Client: My target is a ComGF family competence protein from Bacillus, with this sequence: MVYMFIAGTAVSMFHLFLSPAVNEDDIRPEEWTITAEQMLKECKEAEDIKVKNNGRVLELKNSLGDAVRYEPYRTLIRKRVNSKGHMPMLQHVKRVKFRLEDHHVIFDVIGLNGKKYRAAFPIYHSG

The starting nanobody is: EVQLVESGGGVVQPGGSLRLSCVASRILDSSHIMAWYRQTPGNQRDWLATITGSGIPAYADSVKGRFTVSRDNAKNTVYLQMNSLRPEDTALYYCRDILNDYWGQGTLVTVSS

Here is the predicted structure of the unmutated complex.
């Protein structure tokens, strides 16, 4: 009966450990951090920055002259370069809004679970 | 609601240094993006520096290399270390919480030649 006891214990322990991590609609904190830091780096180095599609798209021109876009796609924010590719940056996104404000890009996200995430990226060239 | 109080302004000779402080009324954590601005009479507020929640700084070209922004979240404080001050740095200096759009009252810096 060791197997049945172990299986019962494992299910109980498994349930305990999984309950706080089983919210599949949450934006993962590490994905948020990586995405925000990538955008921060690109915004600081960009030659030109524009917000398009009523705040849904961030477009910038990097130091190589490429057009980089961050845009919603289904429940993702994806990155595209020169209108090509599909680089998922952030999952479990319900809504995204970019705004240019003074010397910053404001990045607002509402996750599928309704939680809100916000960041600001300083920029050298406003427009 | 956050209240921001700047301090450390004063009168300094050209080439001198000052350290400004901005104390927040609530705990500052990684969700708070803090910035410094300055304003001269008859002009709009000019952005100087931003420090992200993770501590990454950014600077306007006019102050890069002379000013340093830092934060101490344990003291709910953001600092602006200003070195090699020039008469054109004379201004009212403001702290701002970028994401919540809160401003302090400002602290006056005068660099007299």
């Amino acid at each position: 009966m060791v197997y049945m006891f172990i299986a019962g214990t494992a299910v109980s322990m498994f349930h305990l450990f999984l309950s706080p991590a089983v919210n599949e609609d949450d934006i993962r904190p590490e994905e948020w951090t990586i995405t925000a830091e990538q955008m921060l780096k690109e915004c600081k180095e960009a030659e030109d920055i524009k917000v398009k599609n009523n705040g849904r798209v961030l477009e910038l021109k990097n130091s190589l002259g490429d057009a980089v876009r961050y845009e919603p796609y289904r429940t993702l924010i994806r990155k595209r370069v020169n209108s090509k590719g599909h680089m998922p940056m952030l999952q479990h996104v319900k809504r995204v809004k970019f705004r240019l404000e003074d010397h910053h890009v404001i990045f607002d996200v509402i996750g599928l679970n309704g939680k809100k995430y916000r960041a600001a990226f300083p920029i050298y060239h406003s427009g | 609601e956050v209240q921001l109080v700047e301090s450390g302004g004063g009168v300094v000779q050209p080439g001198g240094s000052l350290r400004l402080s901005c104390v927040a009324s609530r705990i500052l954590d990684s969700s708070h993006i803090m910035a410094w601005y300055r304003q001269t009479p008859g002009n709009q507020r000019d952005w100087l520096a931003t420090i992200t929640g993770s501590g990454i700084p950014a600077y306007a070209d006019s102050v890069k290399g002379r000013f340093t922004v830092s934060r101490d979240n344990a003291k709910n404080t953001v600092y602006l270390q200003m070195n090699s001050l020039r008469p054109e740095d004379t201004a009212l200096y403001y702290c701002r919480d970028i994401l919540n759009d809160y401003w302090g009252q400002g602290t006056l810096v005068t660099v007299s030649s």

What is the site like?

Consultant: It spans the target's helical Glu37, Leu40 and Lys44, strand residues Glu101, His104, Ile106, Arg118 to Ala120 and Pro122, and loop residues Asp102, His103, Ile123 and Tyr124. The starting nanobody cannot be placed reliably on the target. All structures and binding effects here are computed predictions, not experimental findings. Numbering runs sequentially along each chain, without an antibody scheme.

Client: What does R96S in the nanobody's CDR3 do?

Consultant: It is predicted to impair binding. A long, positive side chain becomes short and neutral, but neither version has a dependable pose, so contacts cannot tell us why.

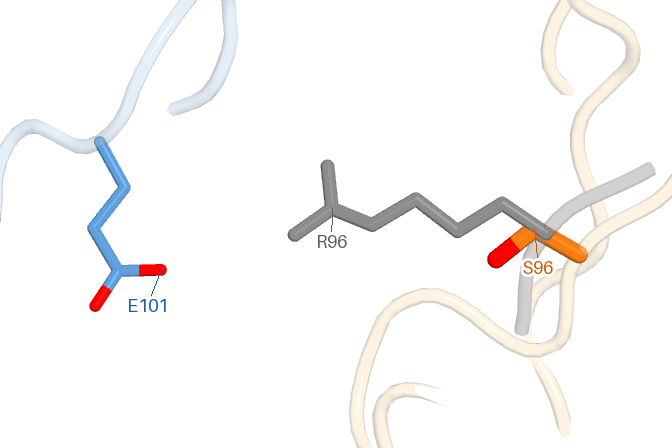
R96S is shown with target Glu101, with the old side chain gray, the new one orange and the target blue. The close-ups each come from a single predicted structure, whose polar contacts are dashed; the text follows the consensus of the predictions, so the two can differ.

Client: What about T50V with A58V in CDR2?

Consultant: This mutant is less likely to bind than the start, by the model. Position 50 trades a hydroxyl for a methyl and position 58 grows bulkier. The pose stays uncertain, and neither substitution can be blamed individually.

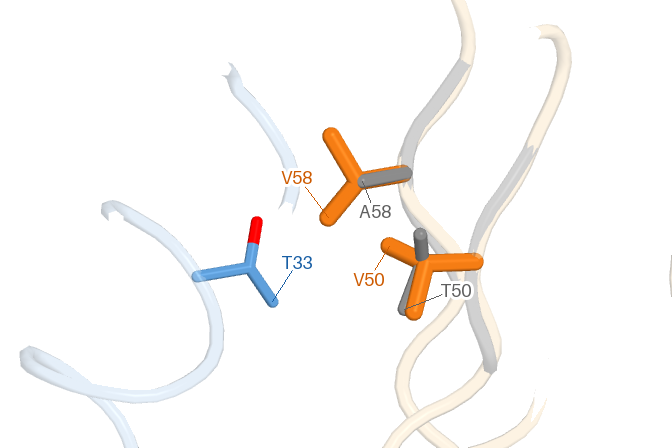
T50V and A58V appear with target Thr33, with the old binder laid onto the new pose.

Client: And L99M in CDR3?

Consultant: Predicted affinity decreases, leaving the start as the running best. Methionine is hydrophobic like leucine, but unbranched and more flexible. Without a trustworthy pose, the cause remains open.

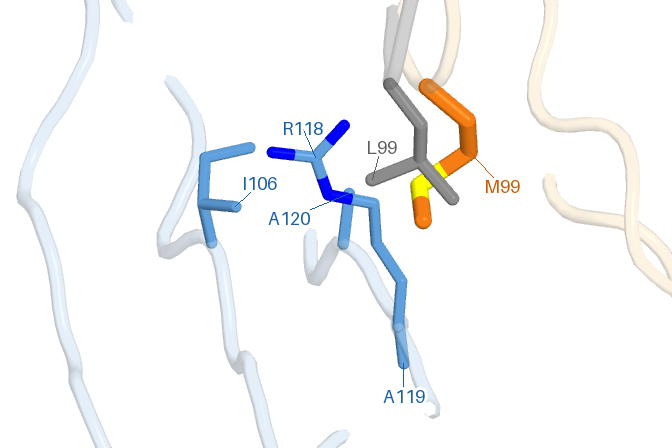
L99M is shown with target Ile106, Arg118, Ala119 and Ala120.

Client: How does I56S in CDR2 fare?

Consultant: The modelled interface improves, and this mutant becomes the running best. The nanobody now has a well-defined pose, in which its Ser56 hydrogen-bonds to target Lys44. A small hydroxyl-bearing residue probably suits that lysine's charged tip better than isoleucine, whose side chain cannot accept a hydrogen bond.

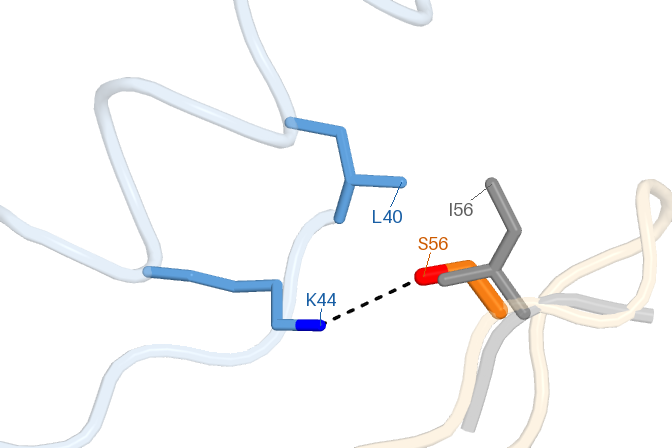
I56S is shown with target Leu40 and Lys44.

Client: With Ser56 carried forward, what does I98V in CDR3 do?

Consultant: Predicted binding is essentially unchanged, so Ile98 stays. Valine, one carbon smaller, rests against target His104 as isoleucine does. Elsewhere, binder Tyr37 loses its hydrogen bond to target Asp102, and binder Tyr59 its backbone hydrogen bond to target Tyr124, which suggests that neither is indispensable.

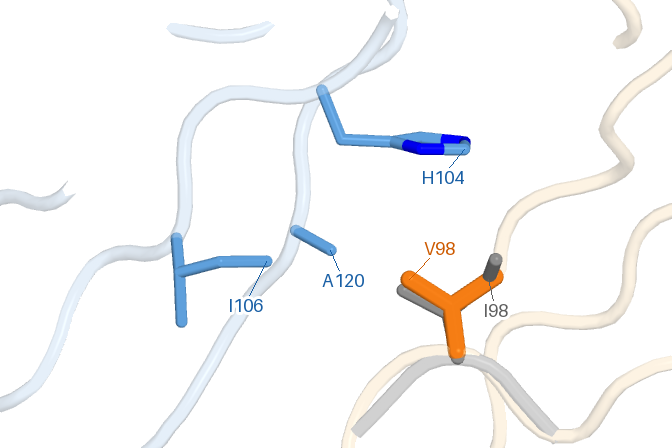
I98V appears with target His104, Ile106 and Ala120.

Client: And I98G at the same position?

Consultant: Predicted affinity decreases sharply. Binder Ile98 leans on target His104, whereas the glycine mutant has no reliable placement. Glycine removes the side chain and frees the backbone, so the likely cost is lost packing, a floppier loop, or both.

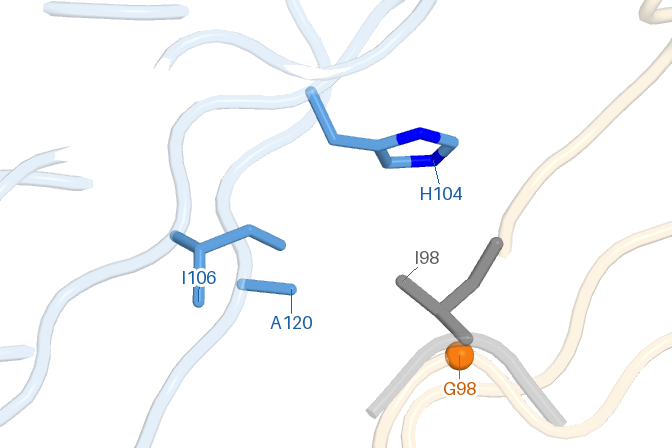
I98G is laid onto the earlier design's pose, with target His104, Ile106 and Ala120.

Client: What happens with Y59T in CDR2 plus L99N in CDR3?

Consultant: The pair is predicted to impair binding severely. In the running best, Tyr59 makes its backbone hydrogen bond to target Tyr124. Binder Leu99 nestles against target Ile106, Arg118, Ala119 and Ala120, with a backbone hydrogen bond to that arginine. The mutant loses the defined pose. Polar asparagine is plausibly a poor match for this largely nonpolar patch, though Y59T may contribute too.

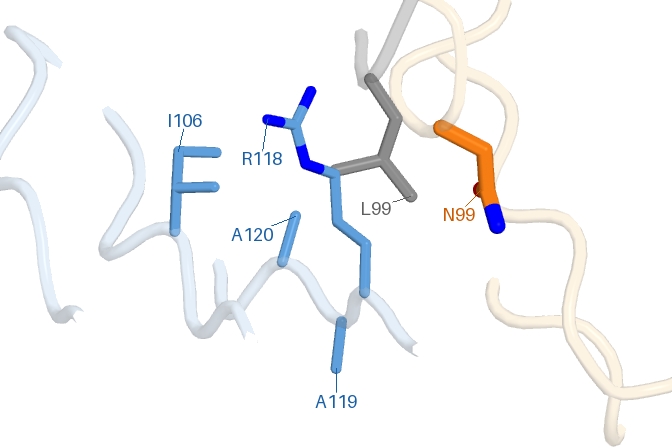
L99N is shown with target Ile106, Arg118, Ala119 and Ala120.

Client: What about I33V in CDR1?

Consultant: Predicted binding is greatly improved, and Val33 joins Ser56 in the running best. Both isoleucine and valine sit against target Ala120, and binder Tyr59 actually loses its backbone hydrogen bond to target Tyr124. The shorter side chain may fit more comfortably, but the contacts do not explain so large a gain.

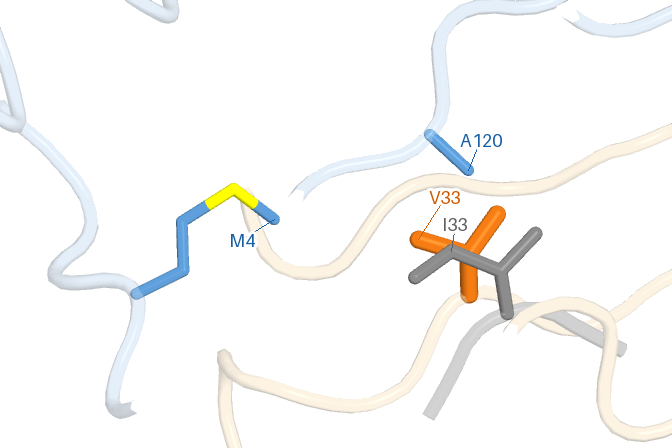
I33V appears with target Met4 and Ala120.

Client: How does P57M in CDR2 compare with that design?

Consultant: Predicted affinity holds about level, and Pro57 is retained. Either residue forms a backbone hydrogen bond to target Lys44, which may be why the side chain matters little. Binder Ser56 gains contact with target Leu40, without evident benefit.

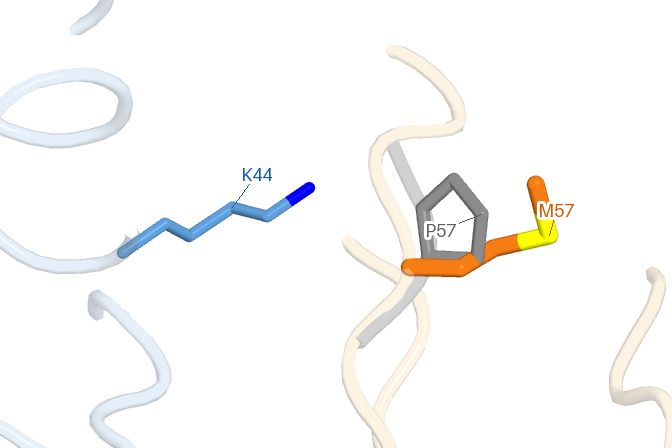
P57M is shown with target Lys44.

Client: And S30R in CDR1 together with S56G in CDR2?

Consultant: The modelled interface deteriorates badly. Binder Ser30 has no consistent partner, and arginine there only grazes target Thr33. Gly56 gives up serine's hydrogen bond to target Lys44, while binder Ser54 loses its own to target Glu37. Losing these polar links to the helical part of the site could explain the drop, although the substitutions' effects cannot be separated.

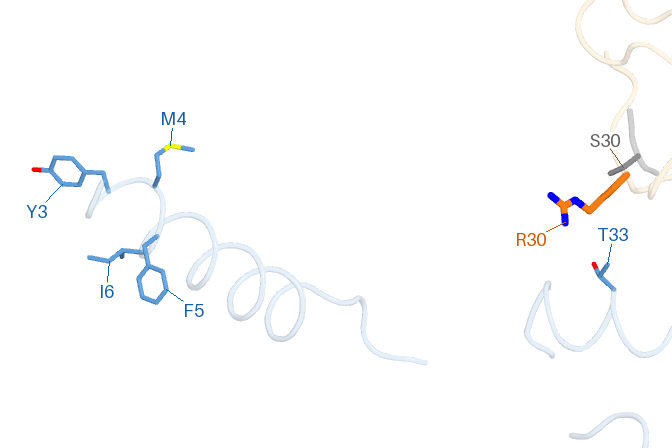
S30R appears with target Tyr3, Met4, Phe5, Ile6 and Thr33.

Client: What does T52R in CDR2 do?

Consultant: By the model, this mutant is far less likely to bind. Binder Thr52 fits against target Leu40 and Pro122, but with arginine no credible pose emerges. A long, charged side chain is probably hard to accommodate beside those nonpolar residues.

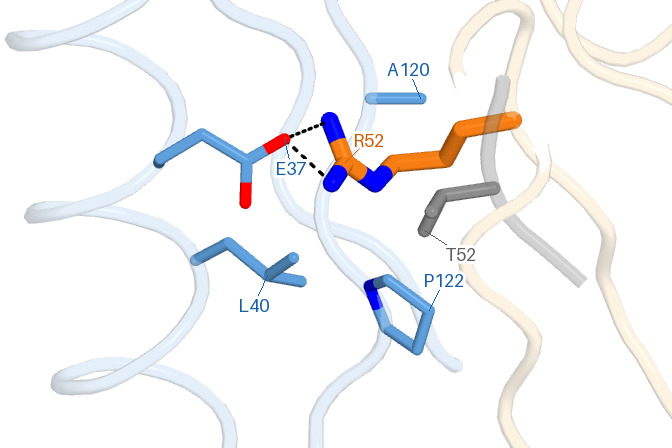
T52R is shown with target Glu37, Leu40, Ala120 and Pro122.

Client: What about Y59V in CDR2 with N100D in CDR3?

Consultant: Predicted affinity increases, and both substitutions enter the running best. Binder Tyr59 only brushes target Tyr124, whereas Val59 restores the backbone hydrogen bond to it. Binder Asn100 has no lasting contact, but the similarly sized, negative Asp100 forms a salt bridge with target Arg118. Valine's preference for an extended backbone and the new charge pairing could each help, so neither gets sole credit.

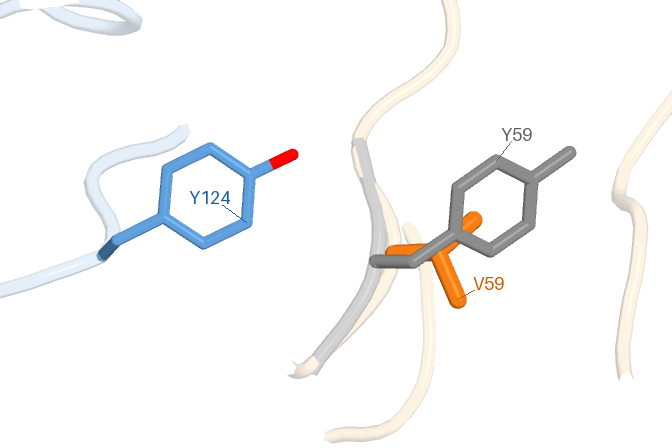
Y59V is shown with target Tyr124.

Client: On that background, how does T50M in CDR2 fare?

Consultant: Predicted binding is reduced. Binder Thr50 hydrogen-bonds to target His104 and lies against both it and Pro122. Methionine keeps that packing and also reaches target Ala120 and Phe121, but the hydrogen bond goes, as does the one between binder Tyr37 and target Asp102. Broader nonpolar contact apparently fails to replace a compact polar fit.

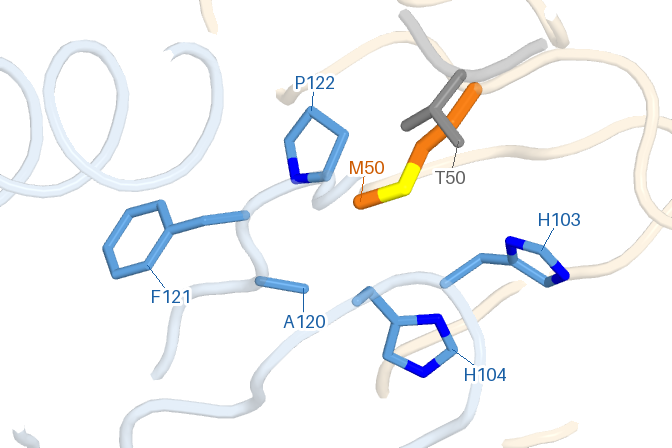
T50M appears with target His103, His104, Ala120, Phe121 and Pro122.

Client: And I98F in CDR3?

Consultant: That brings a large decrease in predicted affinity. Binder Ile98 contacts target His104 and Ala120. Phenylalanine adds target Ile106 and a backbone hydrogen bond to target Arg118, and binder Trp47 now meets target His104. However, the binder loses hydrogen bonds from Tyr37 to target Asp102 and from Ser56 to target Lys44, and its Leu99 parts from target Ile106. The bulky ring seems to win local contacts by disturbing the wider interface.

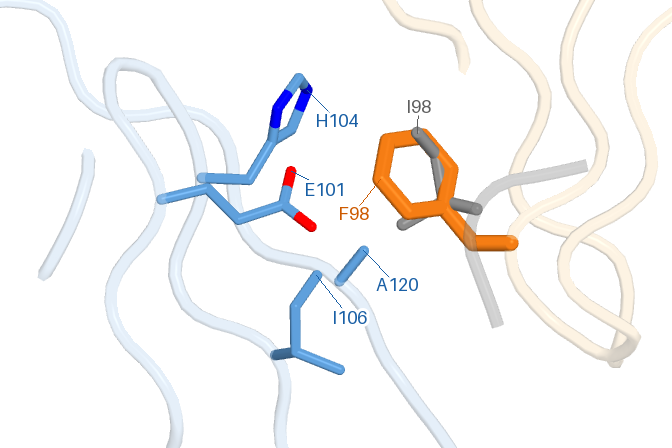
I98F is shown with target Glu101, His104, Ile106 and Ala120, with the old binder laid onto the new pose.

Client: What happens with T50S in CDR2?

Consultant: The modelled interface deteriorates. Serine preserves threonine's hydrogen bond to target His104 and its packing against that residue and Pro122, but binder Trp47 loses contact with target Tyr124. A hydroxyl alone therefore seems insufficient, and threonine's methyl may help position its neighbours.

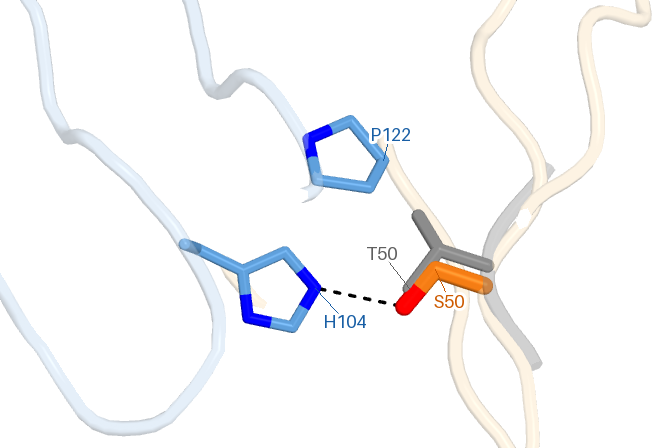
T50S appears with target His104 and Pro122.

Client: And P57T in CDR2?

Consultant: Predicted binding stays about the same, so the running best keeps proline. The backbone hydrogen bond to target Lys44 persists with threonine, as with methionine, again suggesting that this position works through its main chain.

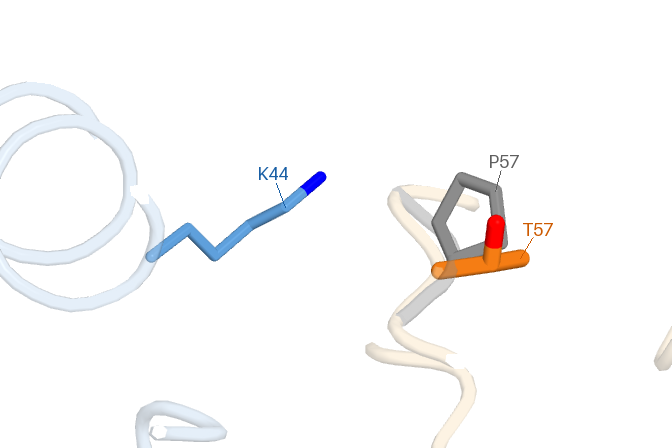
P57T is shown with target Lys44.

Client: Which design is best overall?

Consultant: The one carrying I33V, I56S, Y59V and N100D. By the model, it is far more likely to bind than the start, and its interface is confidently predicted. Its sequence is: EVQLVESGGGVVQPGGSLRLSCVASRILDSSHVMAWYRQTPGNQRDWLATITGSGSPAVADSVKGRFTVSRDNAKNTVYLQMNSLRPEDTALYYCRDILDDYWGQGTLVTVSS

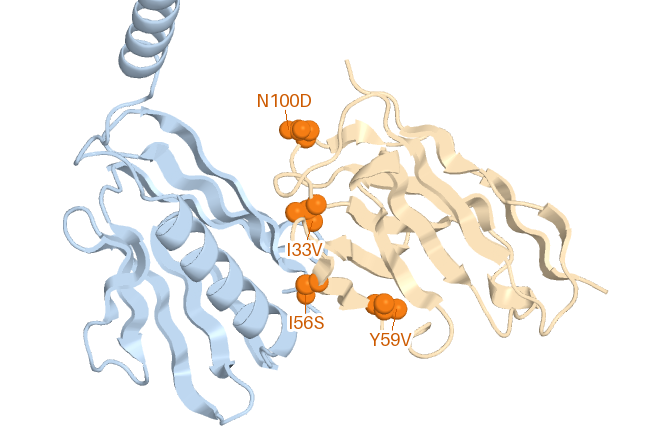
The whole final complex shows the target in pale blue and the binder in pale orange, with the I33V, I56S, Y59V and N100D side chains as orange spheres.

Client: So what does this target want from a binder?

Consultant: The predictions favor modestly sized aliphatic side chains over the target's strands: binder Val33 on Ala120, Ala58 on Pro122, Ile98 or valine on His104, and Leu99 across Ile106 and Arg118 to Ala120. They also favor threonine at binder position 50, combining packing with a hydrogen bond to target His104, and compact Thr52 against target Leu40 and Pro122.

Around that core, the favored design pairs polar groups. Its Ser54 and Ser56 hydrogen-bond to target Glu37 and Lys44, and its Arg96 and Asp100 form salt bridges with target Glu101 and Arg118, respectively. In the nanobody's framework, Tyr37 hydrogen-bonds to target Asp102, while Trp47 lies against target His103 and Tyr124. Binder positions 57 and 59 supply backbone hydrogen bonds, and 57 accepts proline, methionine or threonine.

The predictions argue against glycine or phenylalanine at binder position 98, arginine at 52, and methionine or serine at 50. Ser96 and Met99 are disfavored too, though only assessed without a reliable pose, while the cases against Asn99 and Gly56 rest on paired substitutions. Extra contacts from a bigger side chain are a poor guide here, so check what the rest of the modelled interface gives up.